Side-chain changes in a minibinder against a single-stranded DNA-binding protein

The target is a single-stranded DNA-binding protein from Selenomonas.

Target sequence: MNIWSGSGRLTKEPEVRYTKAGTCVCRLNIAVDDGYGEKKQTYFLPVTVWDKFGEVCSRSLVKGQKVTIAGKIAQHSYEKDGMKRSAIEIIAREVEFGEKPKGYTGSMDDDGREIPGHIVSDDDIPF

Starting design, a 66-residue minibinder: SAMEELEDLRDEIYDIIRGRDNPEMMDELVWANPLWDGVKNGLISAKDGVVDMRDALREIKRLAAQ

This is the structural model for those sequences.
């Protein structure tokens, strides 16, 4: 079982590339708080959102906006200077849009799940 | 197979990066890793992943030759 879920806010604007076949890959960089008060720690996590939903995220999300993400963890390891190094990323299955920093009034569409900021959600993401 | 080719391409990228410390190569790696993940999770096909991973390897090789 490989499940990660969490809430955070974007630390910068979404980044997007397209594959040669035209598939969107969107990277979100989020800050996730764990704990409270003086024991609070903040983790900075990269999140990848693929295909149509990735494109929606890239157009709809802005720096500072809150998100809630469900997905799975991927880890990539490489060697440098004789030492193992690793990077962890979240592969999103669902991204729920939260509070925008300003000017956003929001609306809920019909089904209440994967609500991408006014338009549509598509939950046909394989895993 | 396309999956075997994809693995070989990823491994070659990591082999090049192993001996190098280049911020531009690391920037390219942050996009190559999602390609691997996309194929492994069925989000893009292995054939499509190979096309883009070949481009990533080509760019990594170009940066390494500088």
């Amino acid at each position: 079982m490989n499940i990660w879920s969490g809430s955070g806010r974007l630390t910068k604007e979404p980044e997007v590339r397209y594959t040669k076949a035209g598939t969107c890959v969107c990277r979100l960089n989020i800050a996730v708080d764990d704990g409270y008060g003086e024991k609070k720690q903040t983790y900075f996590l990269p999140v990848t959102v693929w295909d149509k939903f990735g494109e929606v995220c890239s157009r709809s999300l802005v720096k500072g906006q809150k998100v809630t993400i469900a997905g799975k963890i991927a880890q990539h390891s490489y060697e440098k200077d004789g030492m193992k190094r690793s990077a962890i990323e979240i592969i999103a299955r669902e991204v729920e849009f939260g509070e925008k920093p300003k000017g956003y009034t929001g609306s809920m569409d019909d089904d209440g799940r994967e609500i991408p900021g006014h338009i549509v959600s598509d939950d046909d993401i394989p895993f | 197979s396309a999956m075997e080719e994809l693995e070989d391409l990823r491994d070659e990228i990591y082999d090049i990066i192993r001996g190098r410390d280049n911020p531009e190569m690391m920037d390219e790696l942050v996009w190559a890793n999602p390609l691997w993940d996309g194929v492994k999770n069925g989000l893009i096909s292995a054939k499509d992943g190979v096309v883009d991973m070949r481009d990533a390897l080509r760019e990594i090789k170009r940066l390494a030759a500088q």

Every structure and outcome described here is a computer prediction, and none is a laboratory measurement.

The first candidate is N41->K. In the starting design, which serves as the baseline, N41 on the binder's second helix hydrogen-bonds to target K72 and rests against target F127. Following the change, the binder is predicted to bind far less tightly, and no reliable bound arrangement emerges. A neutral amide can accept a hydrogen bond from lysine, whereas another lysine cannot and probably repels it.

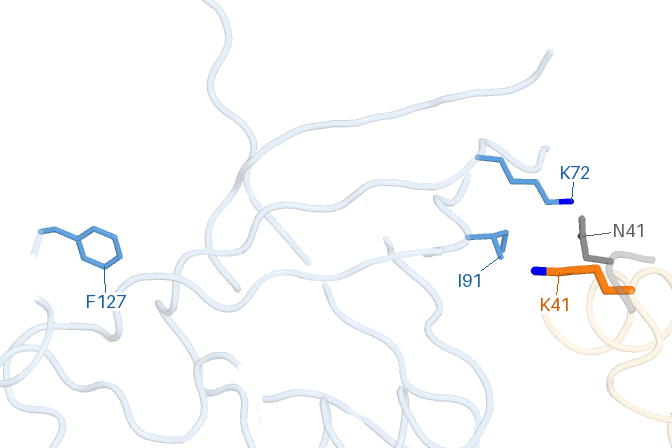
N41->K beside target K72, I91 and F127, with the old side chain in gray, the new one in orange and target residues in blue. Dashes in these pictures mark polar contacts in a single prediction; the discussion ignores those that don't recur across predictions.

E28->A replaces a glutamate on the second helix that forms a salt bridge with target R17. The candidate is computed to bind about as strongly as the baseline and is set aside. A28 makes no lasting contact. Elsewhere, binder R10 gains a hydrogen bond to target H76 and binder L43 leaves target P126. The bridge seems dispensable, perhaps because water competes well for such charges.

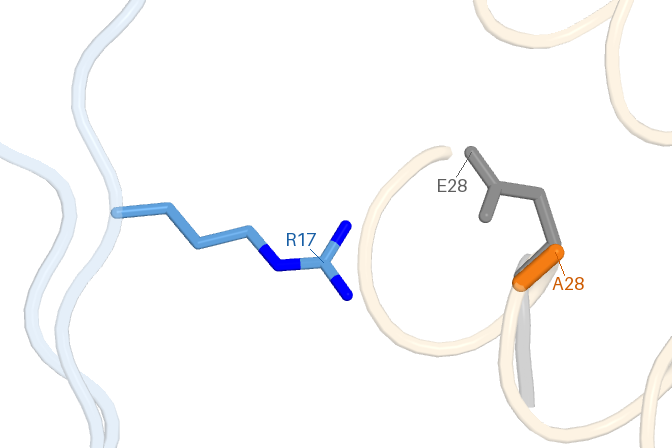
E28->A beside target R17.

Consider R18->Y, on the first helix, where the arginine lies against target E79 and pairs with its charge. The change hurts predicted binding and is dropped. The tyrosine settles against target K80 and M83 instead. Binder D21 loses its salt bridge to K80, while binder D15 takes up that pairing and hydrogen-bonds to target Y78. These new contacts apparently fail to repay the loss of the original charge pairs.

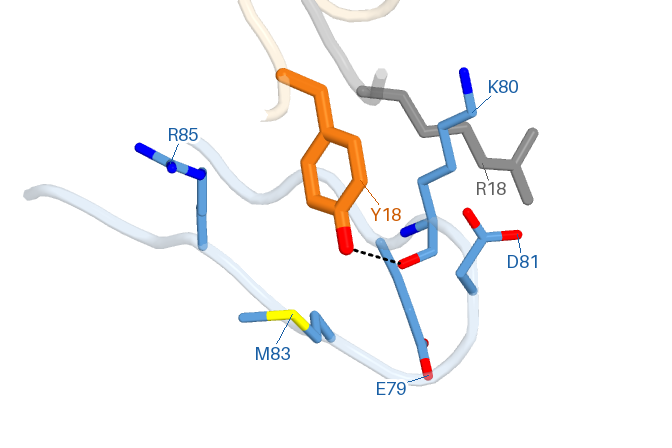
R18->Y with target E79, K80 and M83.

Y14->K alters a first-helix residue whose ring lies against target Y78. Compared with the baseline, the variant ranks higher for predicted binding and becomes the new baseline. K14 donates a hydrogen bond to the backbone of target S77. A long, flexible amine can reach an available carbonyl on a strand, and that bond plausibly offers more here than the ring contact did.

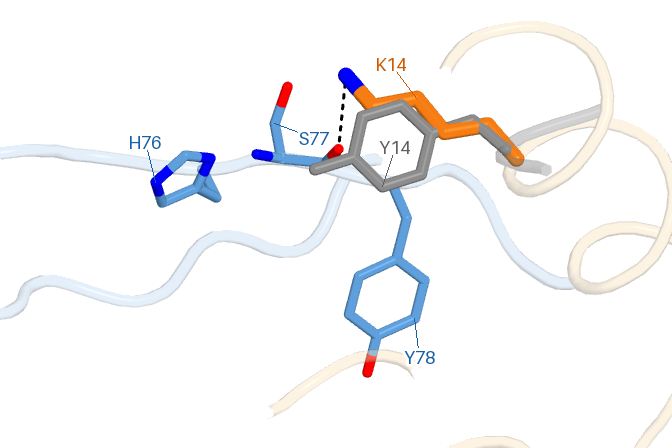
Y14->K with target H76, S77 and Y78.

D52->L concerns the third helix, where the aspartate sits against target T19 and K20 and hydrogen-bonds to the backbone of K20. The change leaves the binder's modelled hold far looser, with no dependable placement on the target, and is discarded. Leucine is similar in shape but cannot accept a hydrogen bond, so it probably deprives a backbone NH of its partner.

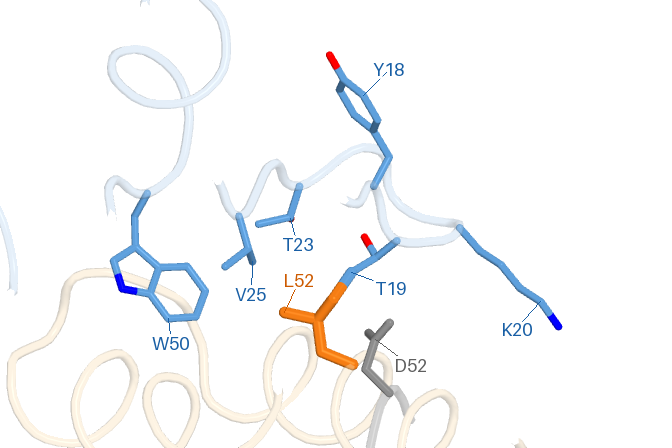
D52->L with target T19, K20 and their neighbors.

In V30->E, the outgoing valine on the second helix touches target R27. With this change the binder is expected to bind more tightly, and the candidate becomes the baseline. E30 forms a salt bridge with R27, as does binder D27, while binder L43 loses contact with target P126. A polar side chain likely suits the surroundings of this arginine better than a small hydrocarbon does.

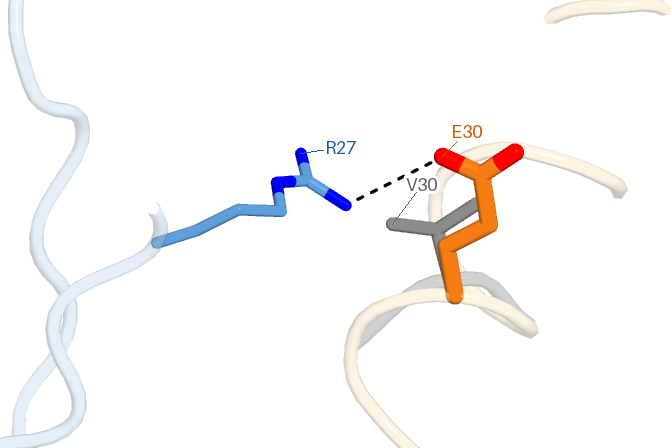
V30->E beside target R27.

R20->F changes a binder loop residue that has no persistent contact with the target. The candidate is computed to bind far more weakly than the baseline and is not kept. It yields no trustworthy complex. Since the arginine held no partner, the contacts do not explain the result.

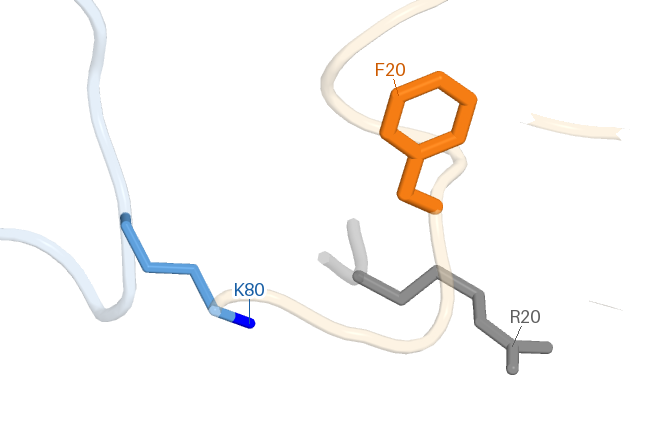
R20->F laid onto the baseline's pose, near target K80.

Next is W31->D. This second-helix tryptophan spreads across target E15, V16, R17, V25 and R27. The change severely hurts predicted binding, leaving no credible docked structure, and is rejected. An indole ring covers a broad patch of strand surface, including the hydrocarbon stems of arginines. Aspartate might seem a match for their charges, but it is probably too small and polar to replace that cover.

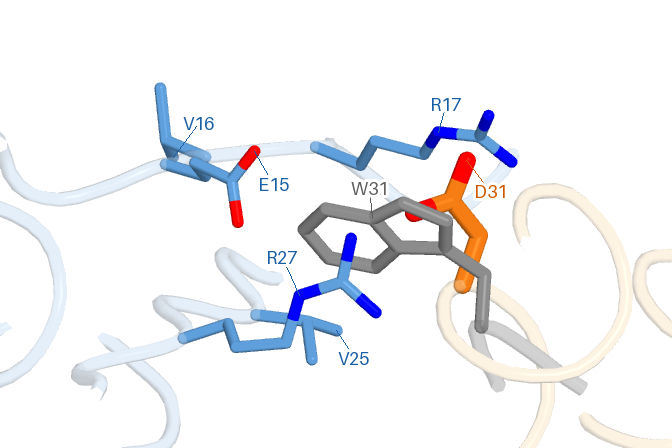
W31->D laid onto the baseline's pose, with target E15, V16, R17, V25 and R27.

R20->H returns to the binder's loop arginine, which has no regular partner on the target. Against the baseline, the variant ranks lower for predicted binding and is dropped. The histidine also finds no partner. Binder D27 loses its salt bridge to target R27, and the backbone of binder E30 gains a hydrogen bond to that arginine. These distant shifts give no clear explanation.

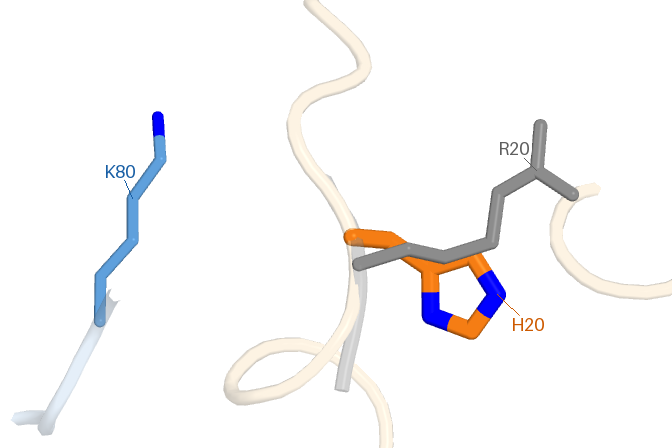
R20->H near target K80.

E30->Q removes the charge from the binder glutamate paired with target R27. It leaves the computed hold about as it was, and the baseline keeps E30. Glutamine hydrogen-bonds to R27 through both side chain and backbone, which suggests that a neutral polar group can stand in for the salt bridge.

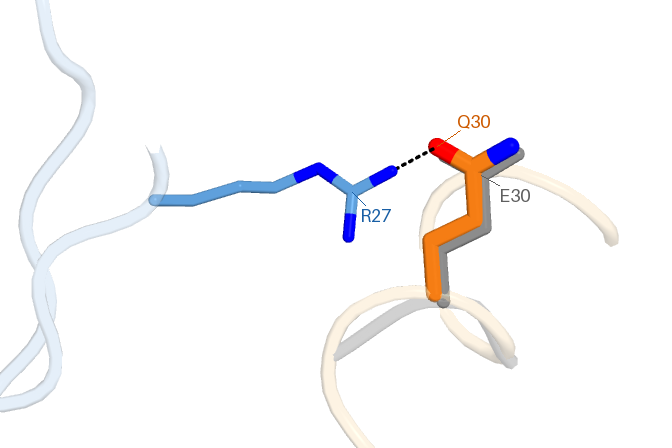
E30->Q beside target R27.

L43->K involves a binder loop residue resting on target W50. After the change, the binder is expected to bind about as tightly as the baseline, which stands. K43 still lies against W50, so the hydrocarbon stem of lysine can presumably do the leucine's job.

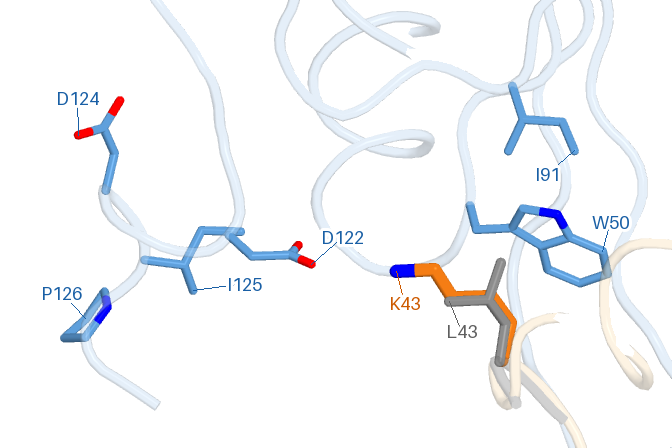
L43->K with target W50, I91, D122, D124, I125 and P126.

E30->D shortens the binder side chain that bridges to target R27. The candidate is computed to bind about as strongly as the baseline and is not adopted. Aspartate only grazes R27, so the salt bridge alone is unlikely to explain the earlier gain over valine. Polarity may matter more, or the benefit may come from removing a β-branched residue from a helix.

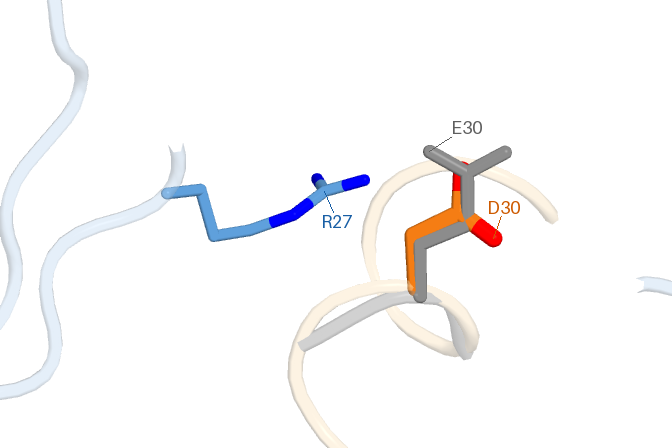
E30->D beside target R27.

Take D55->G, where the third-helix aspartate forms a salt bridge with target K20. The change makes little difference to predicted binding and is left behind. Glycine has no sustained contact with the target. This charge pair seems to add little, possibly because binder V51 and D52 already engage K20.

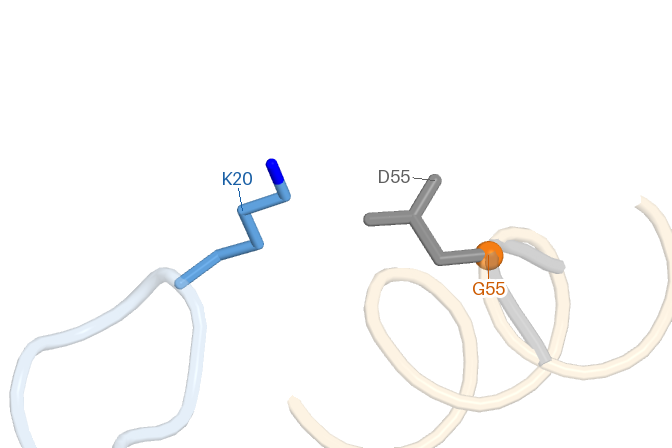
D55->G beside target K20.

P34->I replaces a proline in the second helix that touches target T48. Set against the baseline, the variant ranks higher for predicted binding and takes its place. I34 nestles against target V25 and W50. Binder W31 moves off target E15 and V16 and onto Y18, and binder R10 hydrogen-bonds to target H76. Binder E30 now lies against target R27, while binder D27 loses its bridge there. Isoleucine probably fills a hydrophobic patch better, and it also restores a backbone NH to the helix.

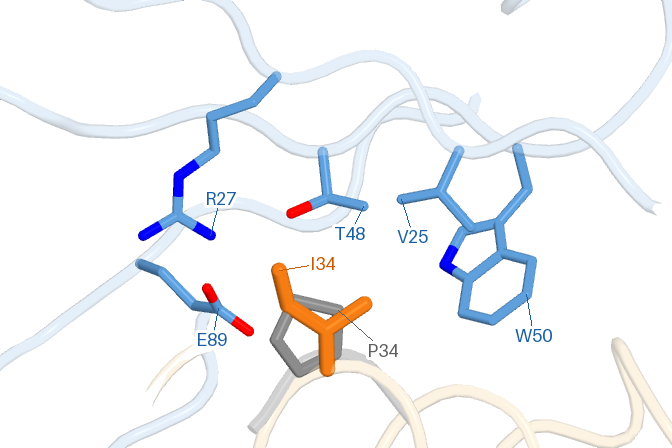
P34->I with target V25, R27, T48 and W50.

R20->F is now applied to the baseline containing I34, again replacing a binder arginine with no consistent target contact. It leaves the modelled hold about as it was and is not retained. F20 just brushes target K80, and binder D55 no longer rests against target K20. The same change was far worse before, so its effect may depend on the rest of the binder, or the earlier prediction may have been fragile.

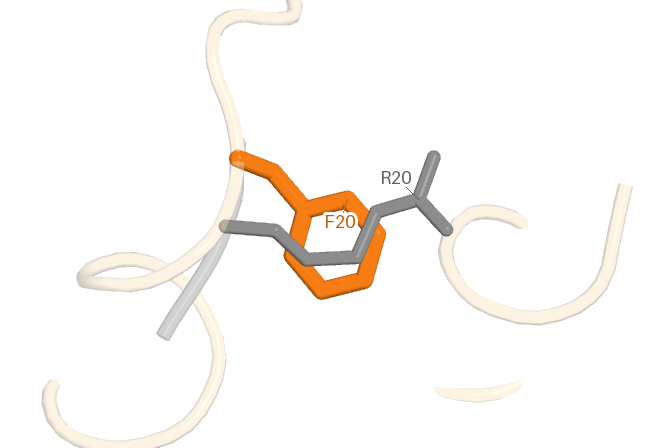
R20->F, with no target residue near enough to be drawn.

L29->F enlarges a second-helix residue that lies against target Y78. Following this change, the binder is predicted to bind about as tightly as the baseline, so leucine stays. F29 keeps the Y78 contact. Binder W36 meets target H76 as binder R10 loses its bond there, binder I34 shifts from target V25 to R27, and binder D55 eases off target K20. Either hydrophobic side chain appears adequate.

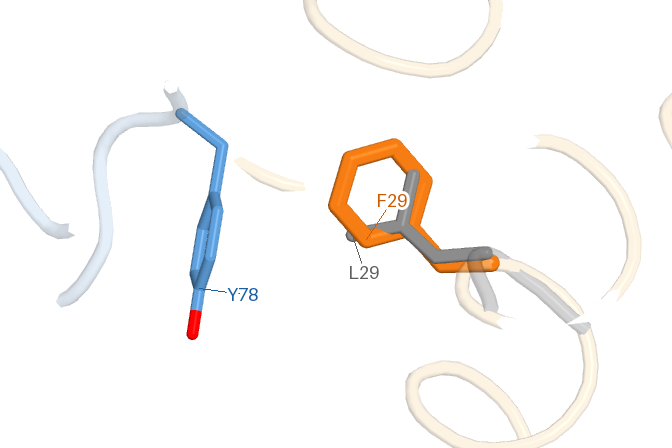
L29->F beside target Y78.

E4->R reverses a charge on the first helix, at a position with no stable target contact. The candidate is computed to bind about as strongly as the baseline and is set aside. R4 likewise stays clear of the target, and binder I34 adds a contact with target R27. The position is probably too remote for its charge to matter.

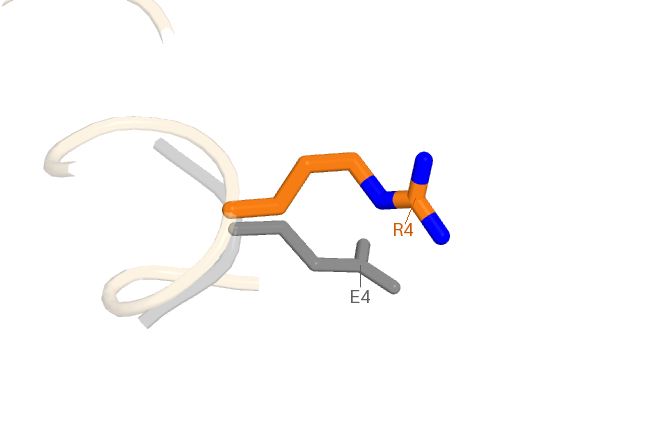
E4->R, with no target residue near enough to be drawn.

Consider D48->E, where the third-helix aspartate only skims target A21. The change has little effect on predicted binding, and the baseline stands. The longer glutamate reaches A21 and rests against it, but touching so small a side chain likely buries little surface.

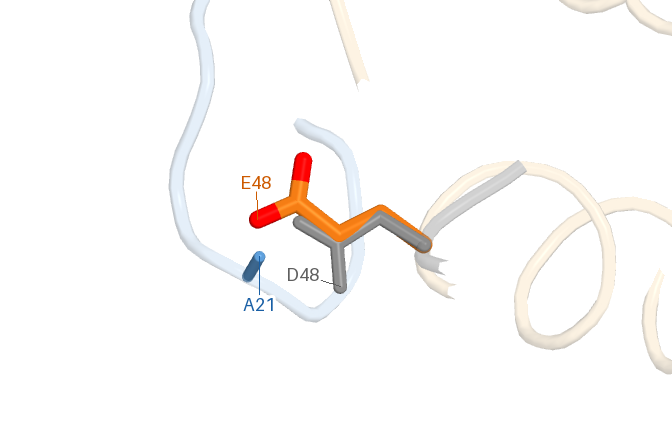
D48->E beside target A21.

The best design overall carries Y14->K + V30->E + P34->I. It is predicted to bind far better than the starting design, with a confidently modelled interface.

Final sequence: SAMEELEDLRDEIKDIIRGRDNPEMMDELEWANILWDGVKNGLISAKDGVVDMRDALREIKRLAAQ

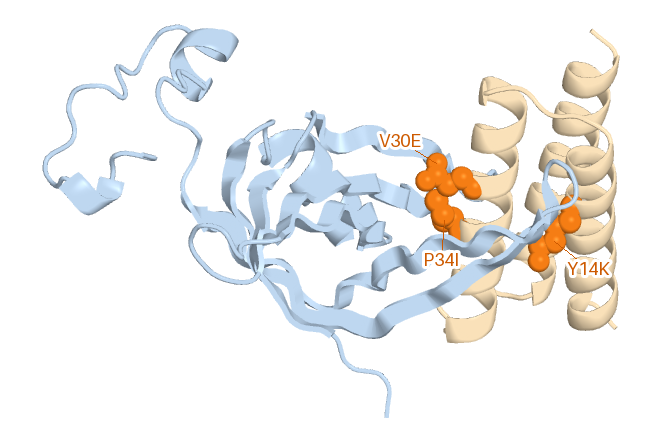
The final complex, with the target in pale blue, the binder in pale orange and the side chains that differ from the start as orange spheres.

The predictions favor a binder with hydrophobic cover on the target's strands and well-placed hydrogen bonds around it. Binder W31 supplies a large aromatic surface over target R17, Y18, T19 and V25, and binder I34 fits against target V25 and W50. Binder D52 bonds to the backbone of target K20, binder N41 to target K72, and binder K14 to the backbone of target S77. Binder R18 supplies a positive partner for target E79. At binder position 30, beside target R27, glutamate is favored over valine, and glutamine or aspartate serves about equally.

There is more freedom elsewhere. Binder position 29 accepts leucine or phenylalanine against target Y78, and position 43 accepts leucine or lysine against target W50. The salt bridges from binder E28 and D55 each appear optional, and the changes tried at binder positions 4 and 48 matter little.

The predictions most strongly disfavor a positive charge at binder position 41, a small acid at 31 and a nonpolar side chain at 52. They also disfavor tyrosine at binder positions 14 and 18 and proline at 34. Arginine remains the safer choice at binder position 20, where replacements never improve predicted binding and sometimes weaken it, although the arginine has no lasting partner on the target.